The starting design is a 91-residue minibinder that lays helices 1 and 4 against a DUF177 domain-containing protein from a Chlamydiia bacterium. The structures are models, so every effect on binding described here is a prediction rather than a measurement.

Target: MLDIIYTDRLKSGKTQEIDQELPPSFMEVEEAELKFESPIAVKGRAYLSGDHLVVDLEVHTKVKIPCAICNKMTAVPISSGKTTYTVPPEEIKSAAYKPDSLVREALLLEVPMLAECQGKCPEREILKPLLEKEEHDTCFPFSELKLEEES

Starting binder: NNQIERMFKRAKRKGLRIADRAIKVARRDPEATPELIRRYEEIRDMIDRARTVDELLRAMRELREAARDDSKLAGKALNVIGYLEGVRAMQ

Modelled complex:
Amino acid sequence: MLDIIYTDRLKSGKTQEIDQELPPSFMEVEEAELKFESPIAVKGRAYLSGDHLVVDLEVHTKVKIPCAICNKMTAVPISSGKTTYTVPPEEIKSAAYKPDSLVREALLLEVPMLAECQGKCPEREILKPLLEKEEHDTCFPFSELKLEEES
Amino acid sequence: NNQIERMFKRAKRKGLRIADRAIKVARRDPEATPELIRRYEEIRDMIDRARTVDELLRAMRELREAARDDSKLAGKALNVIGYLEGVRAMQ
């Protein structure tokens, strides 16, 4: 559980630093094809801007999802990046805000659609001939196009 | 068959997460128009109702276009589109 942000303590330009490591059970996920088994690192700060609470967060963990090729559960590091949340006063009750959902939602959004074990699954070569079919806006060309930074 | 159904459900789940995030961001943004929020809500309903890969693809392309000014969300929508195009090619 993340520390509660007390907005009445942030008046006069004060900030609350966020620097916590959470157990993977924090995510509360029970899915066969999505596992959180690594600690969750949460860093950021909270402060007021007018009557709005601003929460700057950066969240890191590893998630396990099936390999796109061989279906083995594959660990993938994920990060929210530096993200700013502006929380309106109607979402803050009794000058207290629980930031837990910001972290859970940020991480779930970062779970990739595809992963490959070992970075590039050895069984991928079996599928190359089947990828000659016409592709729409995203051509899945031969292996040389994997040199681009885009997926 | 069973594999294609699982892949479809995975894509729909991710699409709903992207749409839900878009709605929350827009509702918290004082510069977001009510029209944009309504458009995201409509697209979320399209994703939720989709029963075929083609229906979900259409919804996700609408999401990418609606989110064109949010490069992160538009990029995530594009990734789901690419995934679904792969699923369609398996059919």

On binder helix 1, R6, R13, R17, K24 and R28 form salt bridges with target glutamates E33, E31, E105 and E91. On helix 4, K72 and K76 pair with target E110, while V80 and Y83 rest against target M113. Each candidate carries mutations to the template, the best binder so far, and is compared with it.

What happens with K14R/R61K/K72Y/K76M?

Prediction: A large loss, with no reliable pose. In the template, K14 hydrogen-bonds to the backbone of target L109 and V111, K72 and K76 pair with target E110, and R61 makes no lasting contact. Removing both charges facing E110 may hurt, but the four mutations cannot be separated.

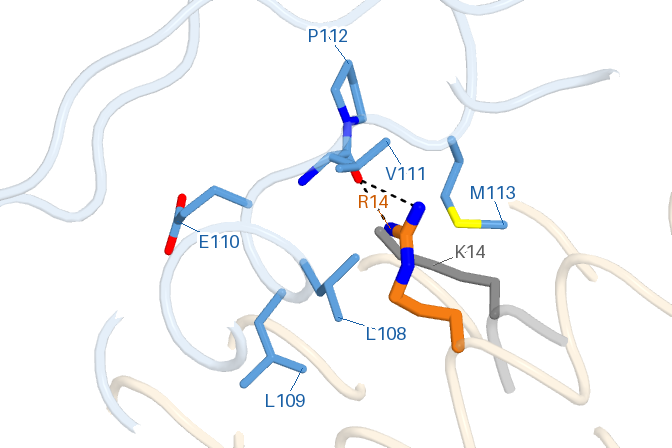
K14R near target L109, V111 and M113, with the old side chain gray, the new one orange and target residues blue. These views use one predicted model apiece and draw its polar contacts as dashes; the discussion ignores those that don't recur across predictions.

How does K14Q/Y83F compare?

Prediction: The calculation favors it, and it becomes the template. Q14 keeps the packing on target M113 and hydrogen-bonds to the backbone of target L108 and L109. F83, lacking tyrosine's hydroxyl, adds target F142 and L145 to its contacts with M113 and L114. Binder M7 and M90 also gain contacts, so broader nonpolar packing may explain the result.

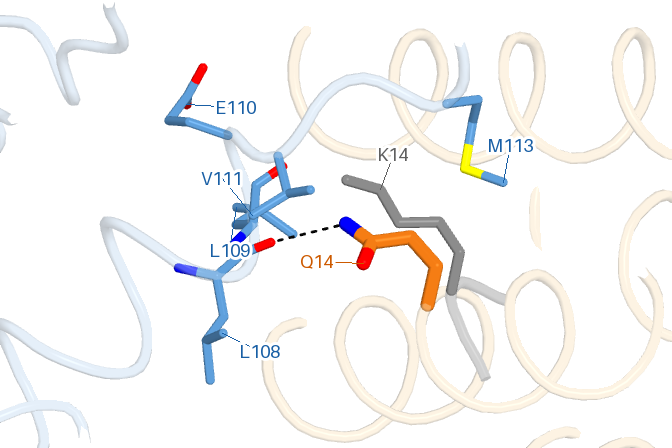
K14Q beside target L108, L109 and M113.

Next, what about R10H/K72Y?

Prediction: A gain, and both mutations carry forward. H10 gives up arginine's salt bridge with target E33, but packs against target M113 and hydrogen-bonds to the backbone of P112. On helix 4, Y72 replaces the salt bridge to target E110 with a hydrogen bond. K72Y alone is therefore unlikely to explain the first candidate's loss.

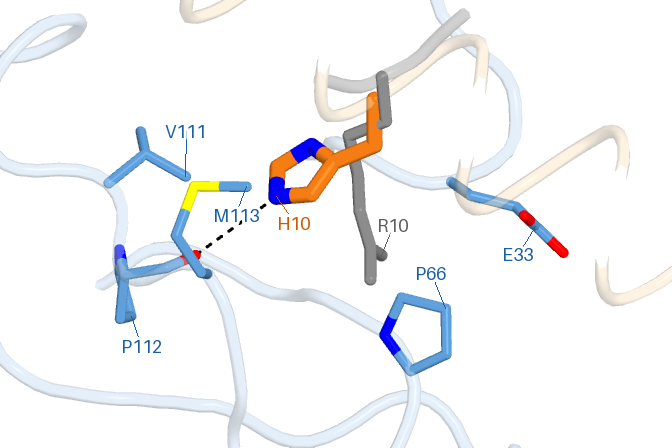
R10H among target E33, P112 and M113.

Does K24R/R28E change the picture?

Prediction: Essentially no change, so the template stays. R24 keeps the salt bridge with target E105 and adds packing on target Y85. E28 loses arginine's contacts with target P88 and E91, while binder R21 gains a salt bridge with target E105. These shifts may cancel.

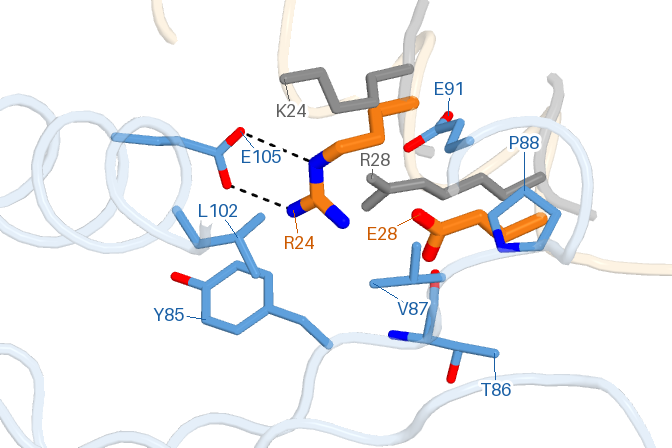
K24R/R28E near target Y85, P88, E91 and E105.

Where does R13E/R28H lead?

Prediction: It is strongly disfavored, and the model cannot place it with confidence. R13 and R28 pair with target E31 and E91 in the template. Glutamate at 13 would face a like charge, and histidine at 28 is shorter and mostly neutral, so both pairings are probably lost.

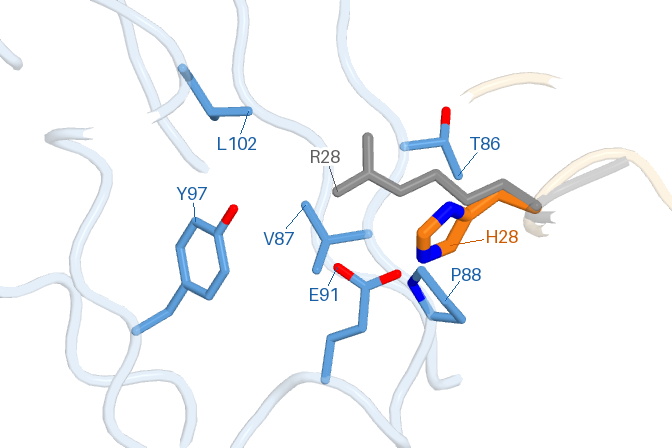
R28H, overlaid on the template's pose, near target P88 and E91.

What about R17W/N79D?

Prediction: The calculation finds little difference, and the template is kept. W17 loses the salt bridge with target E31 but extends its packing from target L108 to L34 and V111, which may compensate. Position 79 on helix 4 only grazes the target in either form.

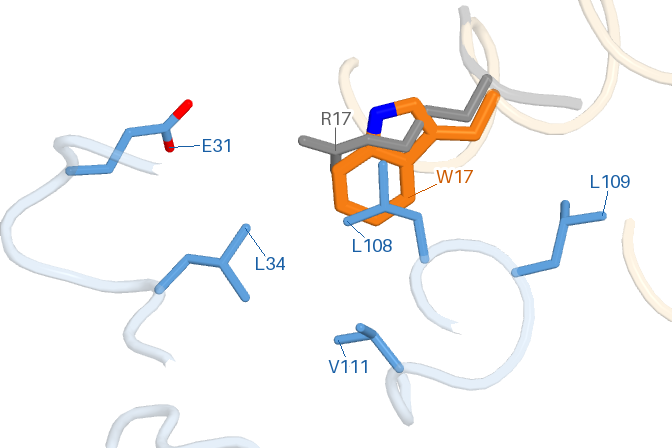
R17W near target E31, L34, L108 and V111.

How does R17K/I18L fare?

Prediction: The loss is large, and no dependable pose emerges. Lysine keeps the charge but lacks arginine's reach and flat guanidinium group, which may matter for spanning target E31 and L108. I18 only brushes target L109, though its replacement could also contribute.

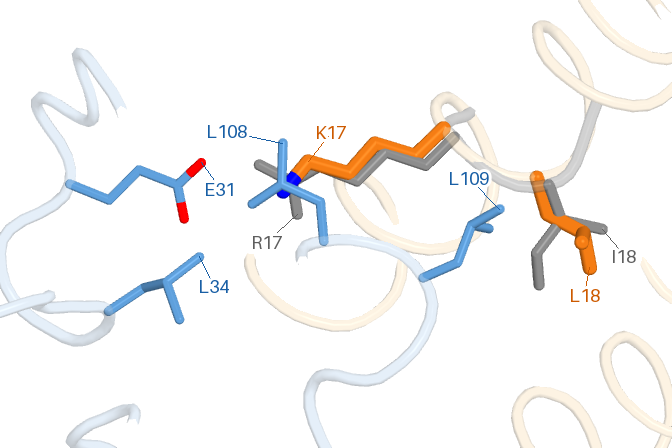
R17K/I18L, overlaid on the template's pose, near target E31, L108 and L109.

And R17K/R28I?

Prediction: Strongly disfavored, again without a settled pose. Isoleucine cannot reproduce R28's salt bridge with target E91. R17K is shared with the previous candidate, which casts suspicion on it without isolating it.

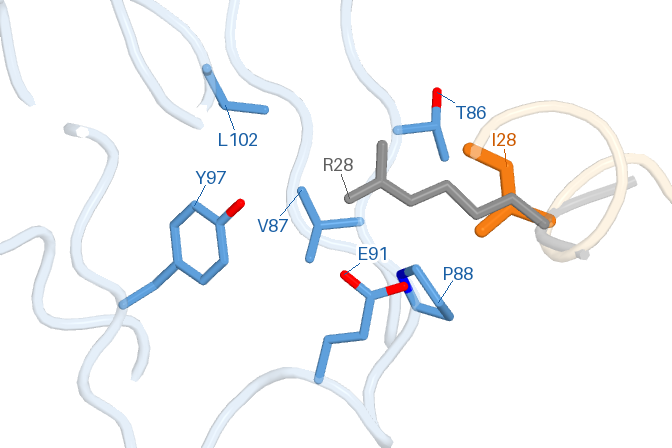
R28I, overlaid on the template's pose, near target P88 and E91.

What does M7V/G82L do?

Prediction: A loss, accompanied by a shifted pose. M7 on helix 1 packs against target F142, whereas the shorter valine holds no contact. G82 on helix 4 skims target L145, and leucine gains nothing there despite its bulk.

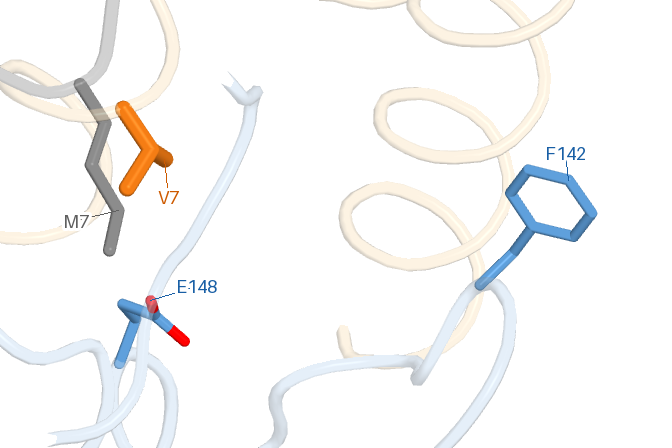
M7V near target F142.

What should we expect from K24M/R28M?

Prediction: The calculation disfavors it heavily. M24 packs against target Y85 and L102, and M28 against target T86, but the salt bridges to target E105 and E91 both disappear. Nonpolar contact seems a poor substitute for charge at this end of helix 1.

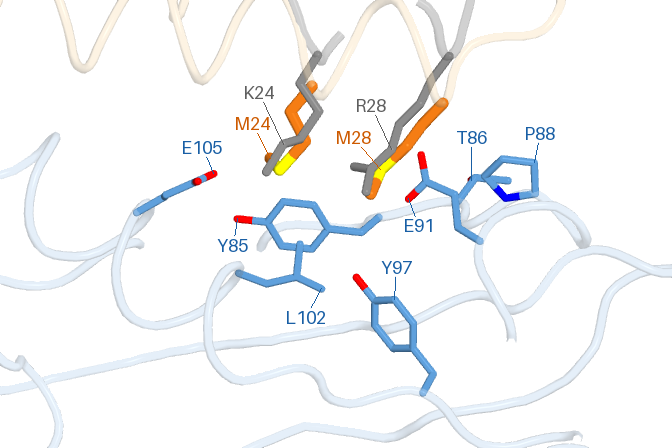
K24M/R28M among target Y85, T86, E91, L102 and E105.

How about R28P/K76H?

Prediction: This is a loss. P28 touches target T86 instead of P88 and E91, and proline may strain the helix. H76 packs on target L109 but trades its salt bridge with target E110 for a hydrogen bond. Binder R17 also loses its pairing with target E31, so reduced charge pairing is a plausible cause.

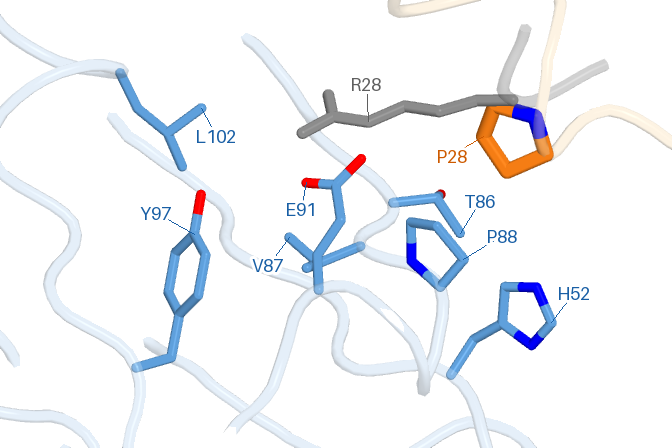
R28P near target T86, P88 and E91.

What follows from R6H/V80R?

Prediction: A large loss, leaving the pose uncertain. Histidine probably cannot sustain R6's salt bridge with target E33, and arginine puts a bulky charge where V80 meets nonpolar target M113. Either could be responsible.

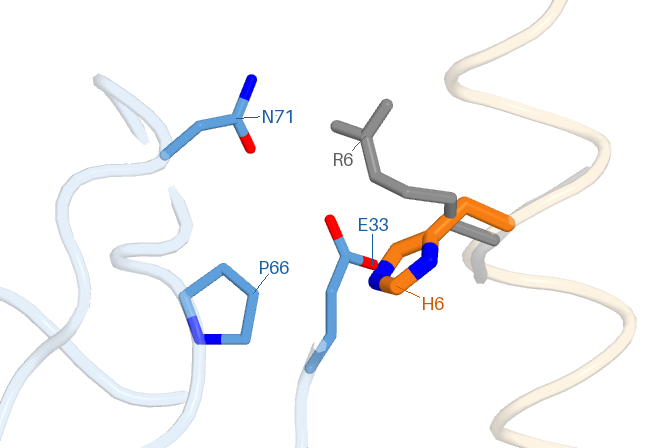
R6H, overlaid on the template's pose, near target E33 and N71.

What do we get from M7Y/H10R/Q14M/I18V?

Prediction: It is favored and becomes the template. Y7 keeps target F142 and also reaches L114, while the restored R10 regains its salt bridge with target E33. M14 exchanges a backbone hydrogen bond for packing across target L109, V111 and M113, a nonpolar surface suited to methionine. V18, like isoleucine, hardly meets the target. The credit belongs to the set.

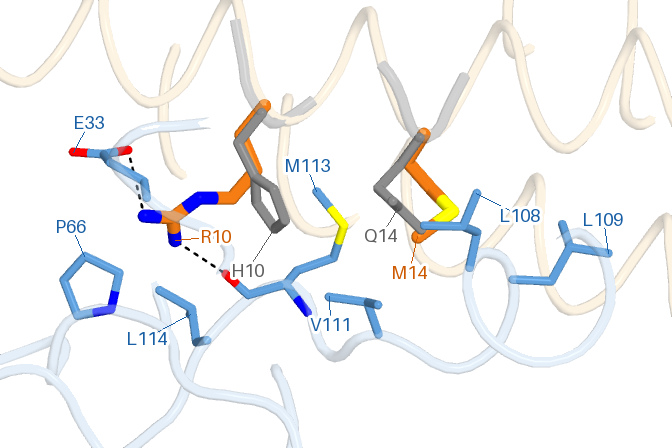
H10R/Q14M near target E33, L109, V111 and M113.

How does R21N/F83V compare?

Prediction: The calculation goes strongly against it. N21 still packs on target L109, as arginine does. V83 keeps target M113 and L114 but loses F142 and L145, suggesting that the ring's reach matters, though removing the charge at 21 may count too.

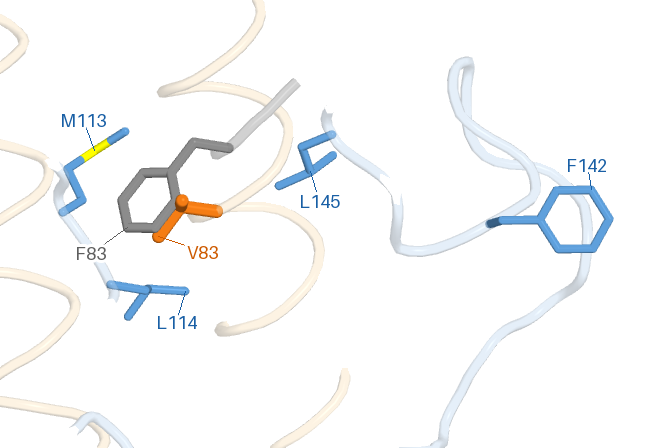
F83V near target M113, L114, F142 and L145.

What happens with Y7E/Y72W?

Prediction: Another large loss. E7 abandons the packing on target L114 and F142, an unsuitable setting for a charge. W72 packs on target L109 but loses tyrosine's hydrogen bond to target E110. Binder R6, R10 and R17 each lose a polar contact as well.

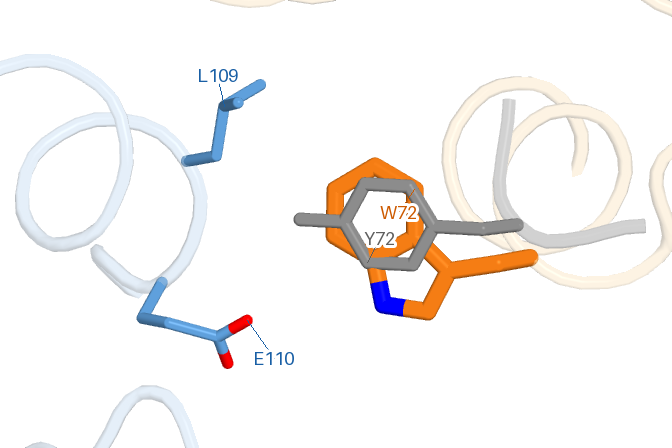
Y72W beside target L109 and E110.

And R17K/R28Q/G86L/M90I?

Prediction: It is heavily disfavored, and the pose moves. K17 retains only its packing on target L108, losing the salt bridge with E31 and a backbone hydrogen bond. Q28 bonds to the backbone of target T86 instead of pairing with E91. On helix 4, L86 merely grazes target L114, and I90 loses methionine's contacts with target P141 and F142. Any of these may contribute.

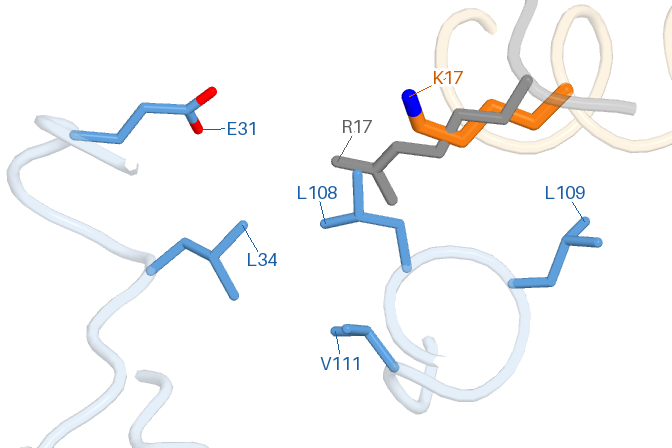
R17K near target E31 and L108.

The best design is thus the M7Y/H10R/Q14M/I18V candidate, which differs from the start by M7Y/K14M/I18V/K72Y/Y83F. It represents a large predicted gain, with a confidently modeled interface.

Final binder: NNQIERYFKRAKRMGLRVADRAIKVARRDPEATPELIRRYEEIRDMIDRARTVDELLRAMRELREAARDDSYLAGKALNVIGFLEGVRAMQ

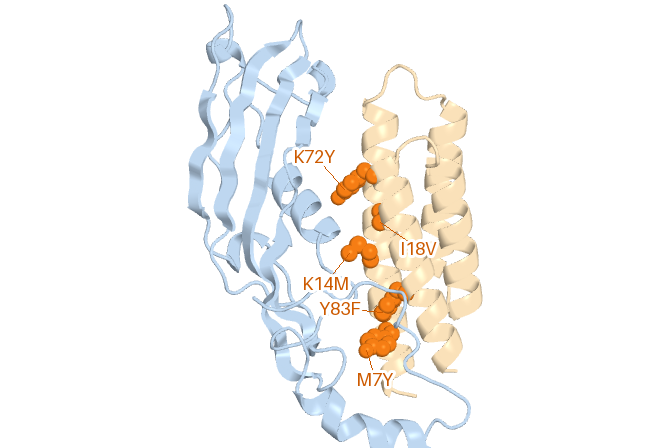
The whole final complex, with the target pale blue, the binder pale orange and side chains that differ from the start as orange spheres.

What does this target want from a binder? The predictions favor large hydrophobic side chains against its nonpolar surface: methionine at binder position 14 for target L109, V111 and M113, aromatic rings at 7 and 83 for target L114 and F142, and methionine at 90 for target P141 and F142.

Around that patch, they favor long, positive side chains facing the glutamates. Binder R6 and R10 meet target E33, R13 and R17 meet E31, K24 meets E105, and R28 meets E91. Binder K76 and the hydroxyl of Y72 share target E110. Some of these charges appear negotiable, since candidates containing H10, W17 or E28 hold up.

The calculation disfavors candidates that shrink the side chains at 7 or 83, put charge at 7 or 80, place lysine at 17, reverse the charge at 13, or make both 24 and 28 nonpolar. Because every candidate combines mutations, these preferences for individual positions remain inferences.